# Shaping a nanobody against MqsR

A tyrosine on a loop near the target's amino terminus sits at the centre of our site, with polar loop residues, a short stretch of helix and several strand residues around it. The target is MqsR, the motility quorum-sensing regulator of Gammaproteobacteria, and the binder is a nanobody.

Target sequence: MDNSMSESRRPSYNLNDIKKAFNNEHKLRMTVSAKQGQLALGFSDHDVVEAIQSLTSTDFYKSMAPVTPGFTAWQDVYKANFKGVHLYIKFQVNTYGELILSFKEK

Starting nanobody: QVQLVESGGGLVQPGGSLRLSCAASGFEISDHIQIWVRQAPGKGPEWIAIIWLEGGTYRDDSTKGRFTISRDNAKNTLYLQMTSLKPEDTALYYCARLSLVLAGFDYRGPGTQVTVSS

The predicted pose of the binder on its target:
């Protein structure tokens, strides 16, 4: 494998820009699995926005290189505690330049 | 005022090398994601190299590792080192700043022409 998993302790995306991109529930772009997880947790779209807006730089966990062939964007992972649930929240741009969020309960 | 200004293009023979520069003003390049894009006549824009905030880079498969993006934060300048140039690399090359909010570019330069004669 010509690209082992690469990680960075510095974000690939500016957190304030992430917050601006997702400052409104109508602007959310989520993976299918994140939407399913949201519904399973009983979180509204507003709750997802609120969780993102509550992130700070100290919540940053790591940035990871893409592992999927043909996909080039790095992935920023945050650890959040929101409404008593521990979440990994991940941000990555897609091939169209659109910021996509995903998350899972930890 | 945010500006991006490219330079370093020109006419080069196949197999040759060029180093493109993109001088930025009005913002710190270390605070944003920058990309090099090329566009040949009659073709769509092609994202060829990206540099992330943490300094990781991407190079498009079509360049086969011949192009390397870098930056000099002290000079606030982005670079594209091009080697082993081929006629199909002939295009307008411009740098751009990615906007997560607009889902695309918020600022780009006018570009610099690269012409590889066969």
């Amino acid at each position: 494998m010509d690209n082992s998993m690469s990680e960075s302790r510095r974000p690939s995306y500016n957190l304030n820009d992430i917050k601006k991109a997702f400052n409104n529930e109508h602007k959310l772009r989520m993976t299918v699995s994140a939407k399913q997880g949201q519904l399973a947790l009983g979180f509204s779209d507003h709750d997802v926005v609120e969780a993102i807006q509550s992130l700070t730089s100290t919540d940053f966990y790591k940035s990871m290189a893409p592992v999927t062939p043909g996909f080039t964007a790095w992935q920023d992972v945050y650890k959040a505690n929101f409404k008593g649930v521990h979440l990994y929240i991940k941000f990555q741009v897609n091939t169209y330049g659109e910021l996509i969020l995903s998350f899972k309960e930890k | 005022q945010v500006q991006l200004v490219e330079s370093g293009g020109g006419l080069v023979q196949p197999g040759g090398s060029l180093r493109l520069s993109c001088a930025a003003s009005g913002f710190e390049i270390s605070d944003h994601i920058q990309i090099w894009v090329r566009q040949a006549p009659g073709k769509g824009p092609e994202w060829i190299a990206i540099i992330w905030l943490e300094g990781g880079t991407y190079r498009d498969d079509s360049t086969k590792g011949r192009f390397t993006i870098s930056r000099d934060n002290a000079k606030n300048t982005l670079y594209l080192q091009m080697t082993s140039l081929k006629p199909e690399d002939t295009a307008l090359y411009y740098c751009a700043r990615l906007s997560l909010v607009l889902a695309g570019f918020d600022y780009r330069g006018p570009g610099t022409q690269v012409t590889v004669s066969s």

We number residues sequentially along each chain, without an antibody scheme. That tyrosine is target Tyr13, and the nanobody meets it with Ile33 from CDR1, Trp52 and Leu53 from CDR2, and Leu100 from CDR3.

Every structure and outcome here comes from computation, not from measurement. We compare each design with the reference, the best so far, beginning with the starting nanobody.

## 1. L53H + L100F

L53H + L100F is predicted to impair binding. In the reference, binder Leu53 lies along target Ser12, Tyr13 and Asn14, while binder Leu100 meets target Tyr13, Asp17 and Leu99. Rings may fit these places poorly, but the design has no reliable pose to show us.

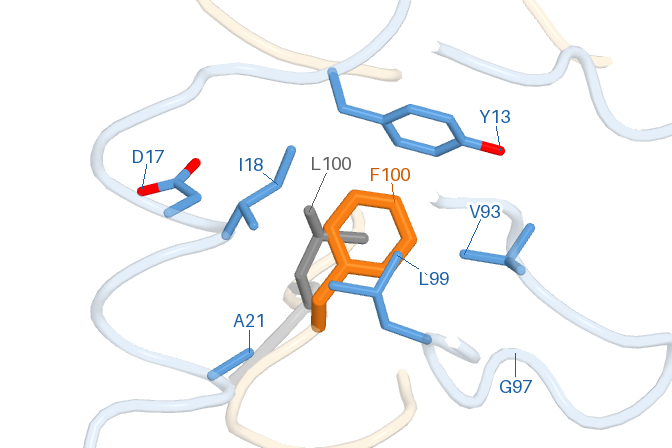
L100F is overlaid on the reference pose near target Tyr13, Asp17 and Leu99, with the old side chain gray, the new one orange and the target blue. The close-ups each come from a single predicted structure, whose polar contacts are dashed; the description keeps to bonds found in a majority of the models.

## 2. L53T + G104H

For L53T + G104H, the predicted effect is negative. Threonine offers the target's Tyr13 loop less nonpolar surface, and histidine adds bulk in CDR3 where glycine only grazes target Gly97. Either could matter, and the new contacts are uncertain.

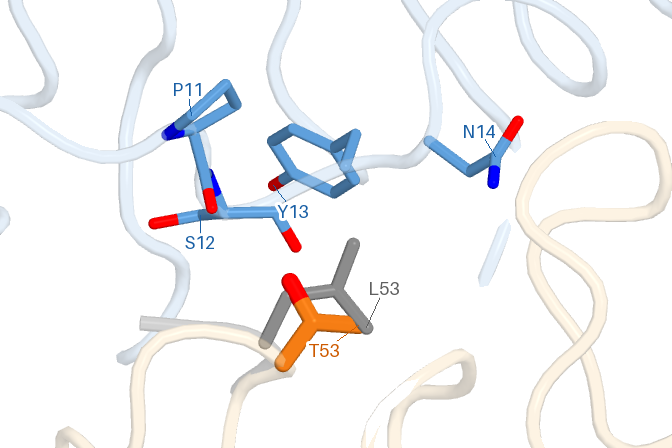
L53T is laid onto the reference pose beside target Ser12, Tyr13 and Asn14.

## 3. L53I + L100I

Turning two leucines into isoleucines, L53I + L100I, is predicted to impair binding. Both neighbours of target Tyr13 keep their size and hydrophobicity but now branch closer to the backbone. Shape may therefore count, though no dependable complex emerges to tell us where.

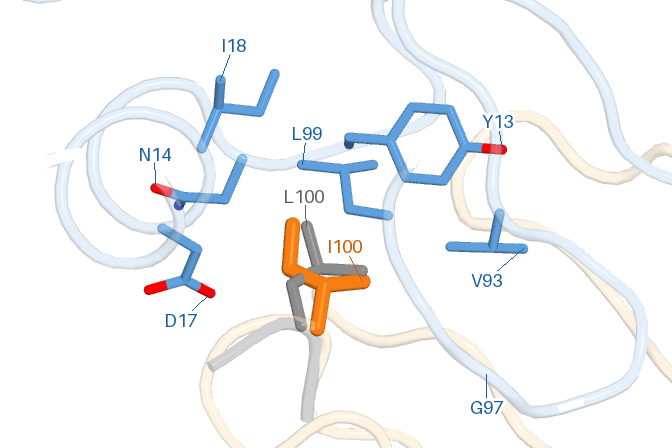
L100I appears among target Tyr13, Asp17, Ile18 and Leu99.

## 4. L53M + Y58S + V101D

L53M + Y58S + V101D has a negative predicted effect. It makes position 53 more flexible, removes the CDR2 ring resting on target Thr72, and replaces the CDR3 valine beside target Lys20. We might expect aspartate to pair with that lysine, but the placement is too uncertain to support a salt bridge.

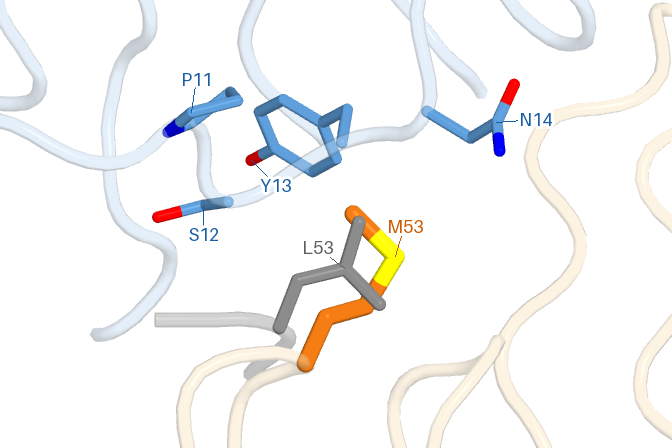
L53M is shown with target Ser12, Tyr13 and Asn14.

## 5. E28T + W52F + L100I

E28T + W52F + L100I is predicted to improve binding. Binder Ile100 keeps leucine's partners and adds target Ile18 and Val93, suggesting a better fit in the hydrophobic patch between helix and strands. Binder Phe52 retains target Tyr13, Ala73 and Trp74, trading Val93 for Ser12. Position 28, in CDR1, makes no lasting contact before or after.

Elsewhere, the backbone of binder Thr57 gains a hydrogen bond to target Trp74, while binder Glu54 loses target Ser12 and Trp74. L100I also appears in design 3, so we cannot credit it alone. All three substitutions enter the new reference.

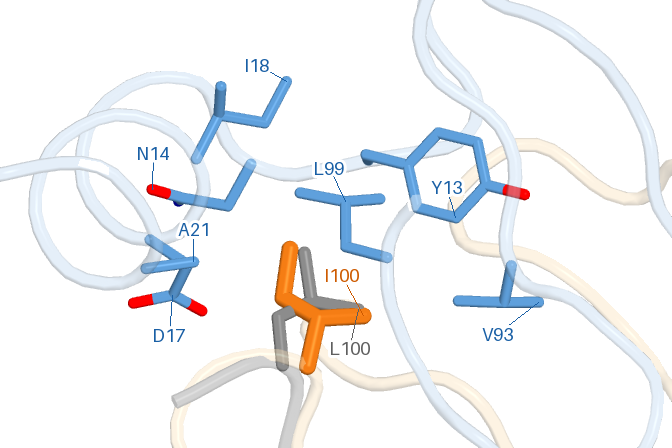
L100I is drawn with target Tyr13, Ile18, Val93 and Leu99.

## 6. E54D + Y58L

With E54D + Y58L, the predicted effect is strongly negative. Binder Glu54 rests against target Arg10 in the reference, and binder Tyr58 against target Pro66 and Thr72. A shorter acid and a missing ring may leave those partners out of reach, although the design cannot be placed reliably.

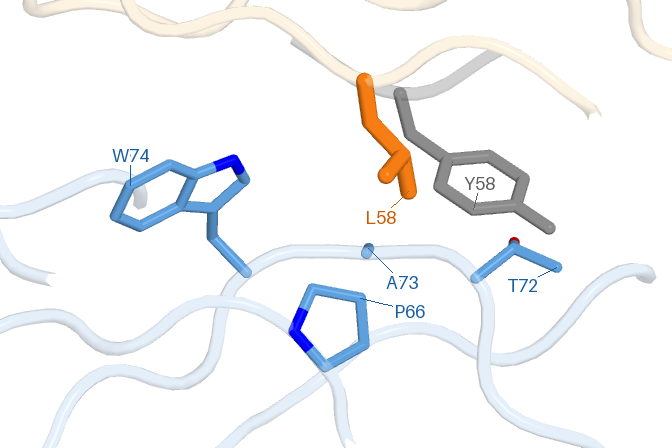
Y58L is seen near target Pro66, Thr72 and Trp74.

## 7. Y58F + I100V

Y58F + I100V is predicted to impair binding severely. Position 58 loses only a hydroxyl, and position 100 only a carbon. Valine may underfill the patch around target Ile18 and Leu99, but without a trustworthy pose the size of the loss goes unexplained.

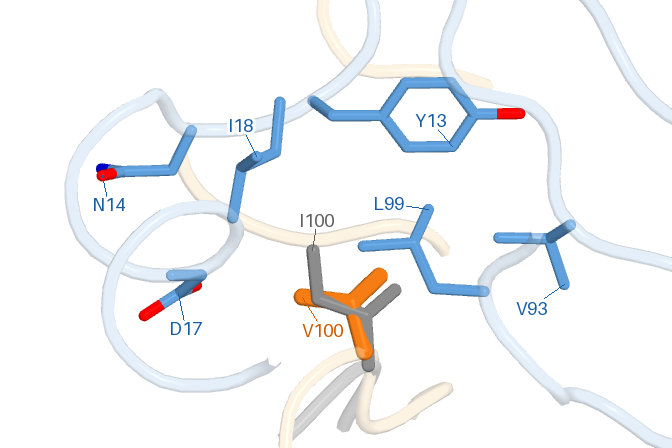
I100V appears with target Tyr13, Ile18 and Leu99.

## 8. I100N + A103H

The CDR3 pair I100N + A103H has a large negative predicted effect. Asparagine brings an amide to a largely hydrophobic patch, where burial is probably costly, and histidine replaces the small alanine against target Glu98. No clear binding arrangement remains.

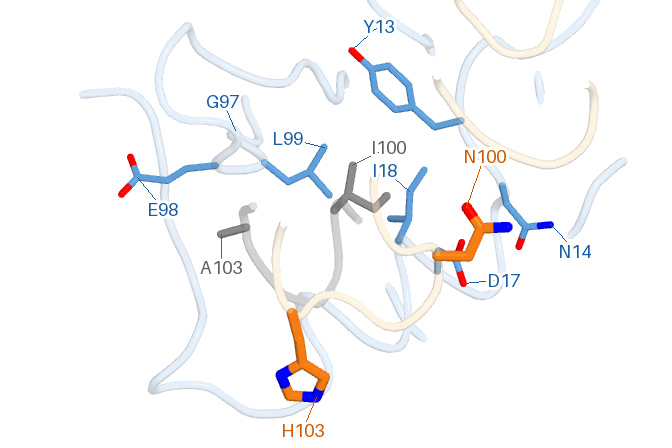
I100N + A103H is overlaid on the reference pose near target Tyr13, Ile18 and Glu98.

## 9. F52Y + L53I

In CDR2, F52Y + L53I is predicted to impair binding. Binder Tyr52 gains a hydrogen bond to the backbone of target Trp74 but loses target Ala73. Binder Ile53 keeps only target Asn14, giving up Ser12 and Tyr13. The new bond apparently fails to repay the lost packing.

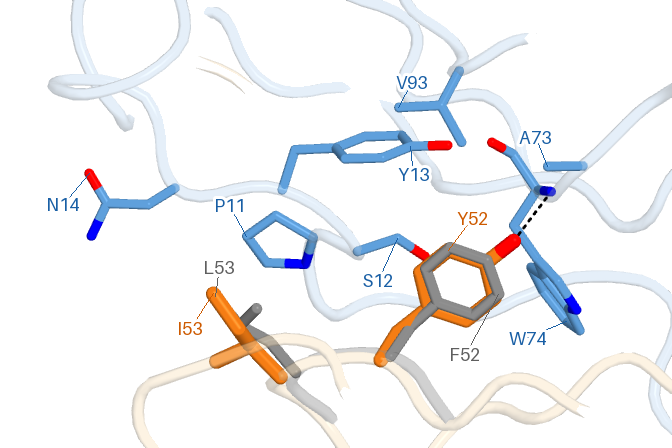
F52Y + L53I is shown with target Tyr13, Asn14, Ala73 and Trp74.

## 10. T57M + A103V

The predicted effect of T57M + A103V is negative. Binder Thr57 bonds to target Trp74 through its backbone, which methionine could also do, so that contact offers no explanation. Valine might crowd target Glu98, but the modelled complex is too doubtful to say.

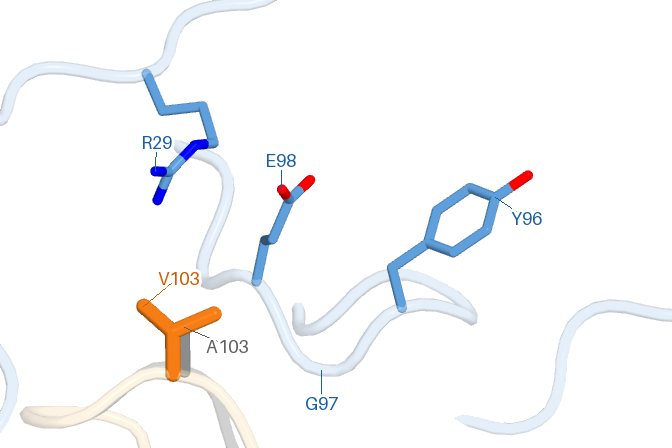
A103V is drawn beside target Tyr96, Gly97 and Glu98.

## 11. I100T + A103Y

I100T + A103Y is predicted to impair binding greatly, and its pose is unresolved. As in design 8, a polar residue replaces the isoleucine facing target Ile18 and Leu99, while a ring replaces the alanine by target Glu98. Lost hydrophobic packing and crowding are both plausible.

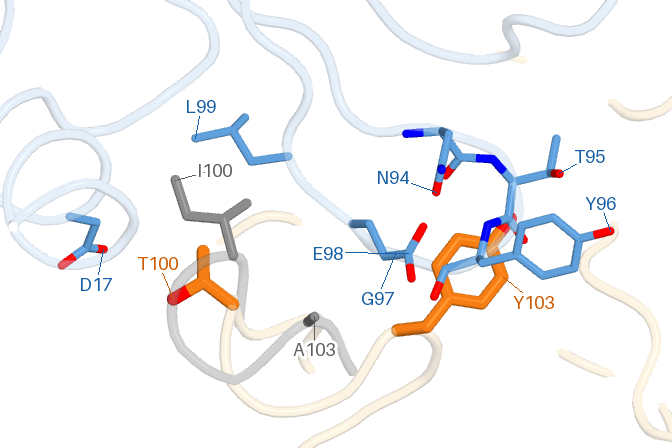
I100T + A103Y is laid onto the reference pose near target Asp17, Glu98 and Leu99.

## 12. I50L + T57Y + L98Y

For I50L + T57Y + L98Y, we get a strongly negative predicted effect. In the reference, binder Ile50 just brushes target Thr72, binder Thr57 bonds to target Trp74, and binder Leu98 leans on target Val93. The tyrosines may be hard to accommodate, though we have no credible pose to check.

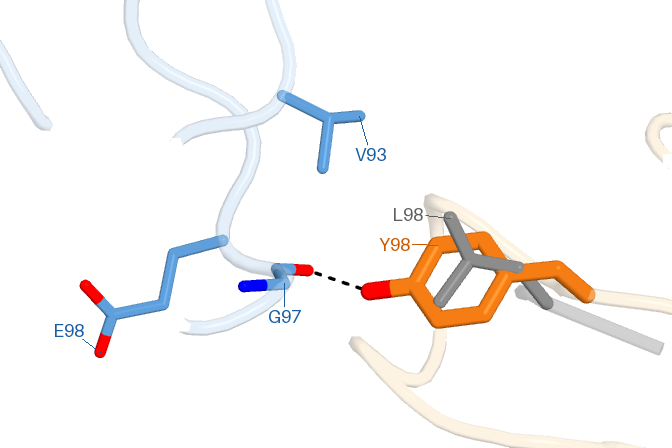
L98Y appears near target Val93, Gly97 and Glu98.

## 13. I50W + G104S

I50W + G104S is predicted to improve binding. Where isoleucine hardly reaches the target, Trp50 of CDR2 settles against target Val93 and Thr95, so its broad ring plausibly fills spare room. Binder Ser104 has no consistent partner, though an effect on CDR3 shape is possible.

Binder Phe52 also picks up target Val93, while the bond from binder Thr57 to target Trp74 drops out, as does the contact of binder Tyr58 with target Pro66. This design becomes the reference.

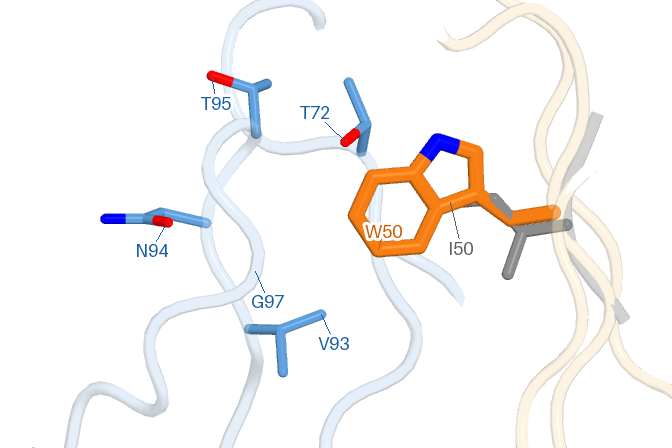
I50W is shown with target Thr72, Val93 and Thr95.

## 14. L53T + Y58L

The predicted effect of L53T + Y58L is sharply negative. In the reference, binder Leu53 covers target Ser12 through Asn14 and shares a backbone hydrogen bond with Ser12, while binder Tyr58 meets target Thr72. Smaller side chains may loosen both parts of CDR2, but their contacts cannot be assigned.

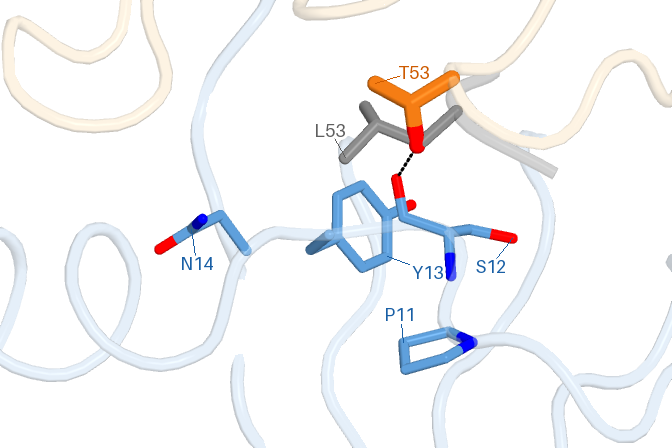
L53T is seen alongside target Ser12, Tyr13 and Asn14.

## 15. I33S + F52Q + E54L

Together, I33S + F52Q + E54L are predicted to impair binding heavily. Nonpolar neighbours of target Tyr13 turn polar, while the acid beside target Ser8 and Arg10 turns nonpolar. That probably mismatches both surfaces, although no firm pose results.

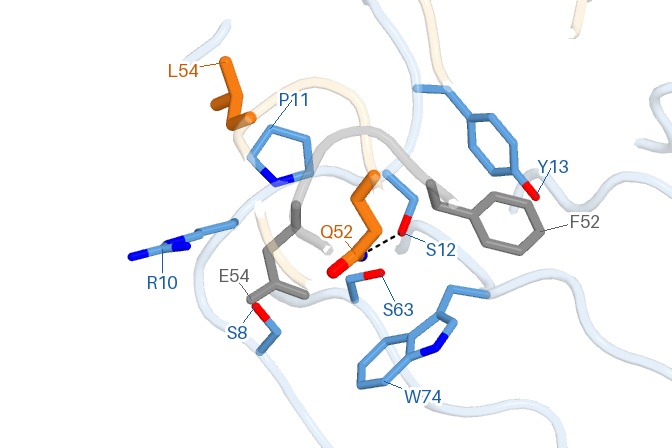
F52Q + E54L is drawn with target Arg10, Tyr13 and Trp74.

## 16. F52W + E54N

With F52W + E54N, the predicted effect is strongly positive. Position 52 returns to its starting tryptophan, which keeps phenylalanine's contacts with target Ser12, Tyr13, Ala73 and Trp74, loses Val93, and adds a hydrogen bond to Tyr13. Binder Asn54 lies along target Arg10, Pro11 and Ser12, hydrogen bonding to Ser12 and to the Arg10 backbone.

An amide both donates and accepts hydrogen bonds, which may suit this loop better than a carboxylate. Binder Trp50 and Tyr58 also gain target Phe71, though binder Leu53 loses its backbone bond. Both substitutions share the credit and pass into the reference.

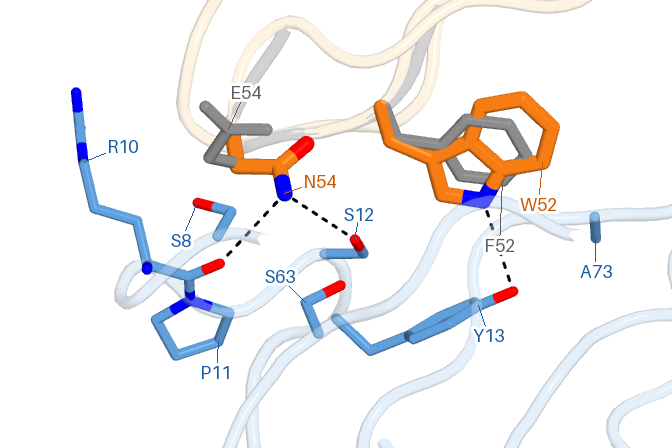
F52W + E54N appears with target Arg10, Pro11, Ser12 and Tyr13.

## 17. W52V + N54M

W52V + N54M is predicted to impair binding. Binder Val52 still touches target Ser12 and Trp74 but no longer reaches Tyr13 or Ala73. Binder Met54 contacts target Ser8, Arg10, Pro11 and Trp74 without asparagine's hydrogen bonds. Binder Ile100 also loses target Tyr13. New bonds from binder Leu53 and Tyr58 to the target backbone seem insufficient to compensate.

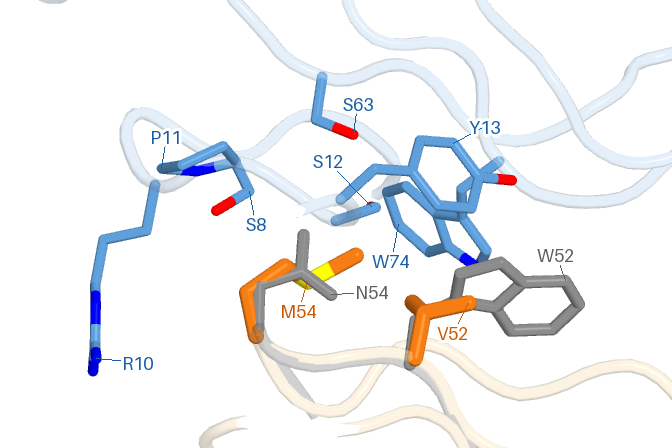
W52V + N54M is shown near target Arg10, Ser12, Tyr13 and Trp74.

## 18. G56L + T57A + L98I

G56L + T57A + L98I has a large negative predicted effect. Binder Leu56 meets target Met5 and Trp74, where glycine only skims Trp74. Binder Ala57 preserves the backbone bond to Trp74, present again in this reference, and binder Ile98 still touches target Gly97. Elsewhere, binder Trp47 loses target Tyr96 and binder Trp50 loses target Val93, but other contacts form, so the contacts do not readily explain so large a loss.

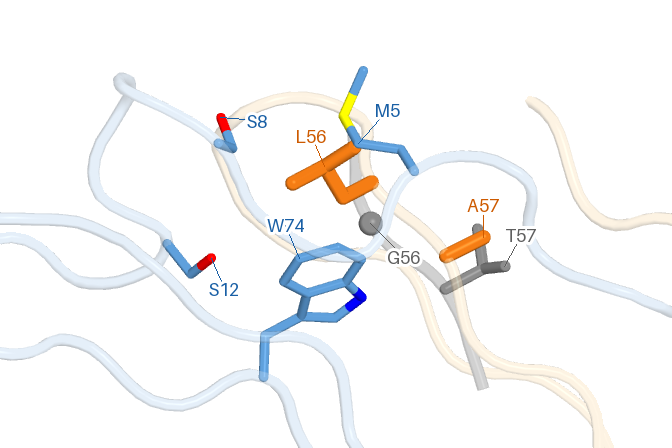
G56L + T57A is drawn with target Met5, Ser12 and Trp74.

## What MqsR wants from a binder

The best overall is design 16, predicted to bind far better than the start. It carries E28T + I50W + E54N + L100I + G104S.

Final nanobody: QVQLVESGGGLVQPGGSLRLSCAASGFTISDHIQIWVRQAPGKGPEWIAWIWLNGGTYRDDSTKGRFTISRDNAKNTLYLQMTSLKPEDTALYYCARLSIVLASFDYRGPGTQVTVSS

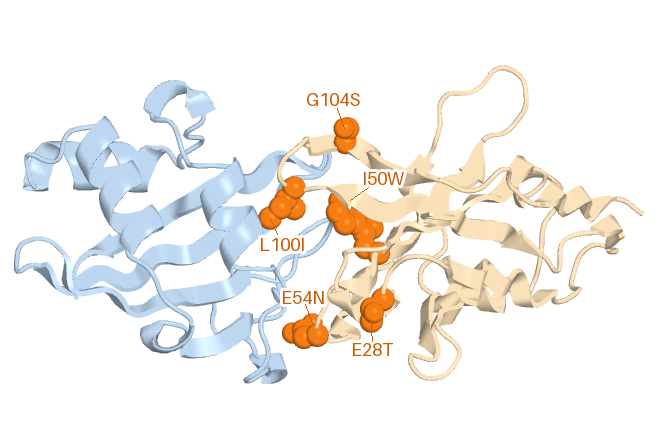
The final complex shows the target in pale blue and the binder in pale orange, with side chains that differ from the start as orange spheres.

Every design changes several residues, so preferences at single positions remain inferences. Around target Tyr13, the predictions favor a hydrophobic cover of binder Ile33, Trp52, Leu53 and Ile100, with the tryptophan also supplying a hydrogen bond and Ile100 reaching target Ile18 and Leu99. They favor a small amide at position 54 for the target's Arg10 to Ser12 loop, and aromatics at 50 and 58 against target Phe71. Binder Val101 lies by the target's helix, while framework Trp47 and CDR3 Leu98 and Ala103 line target Tyr96 through Glu98.

The predictions disfavor designs that replace binder Leu53 or Tyr58, enlarge Ala103, remove the ring at 52, make 54 nonpolar, or put a smaller, polar or aromatic residue at 100. Even conservative substitutions deserve caution, because the predicted fit appears to depend on side-chain shape as well as chemistry.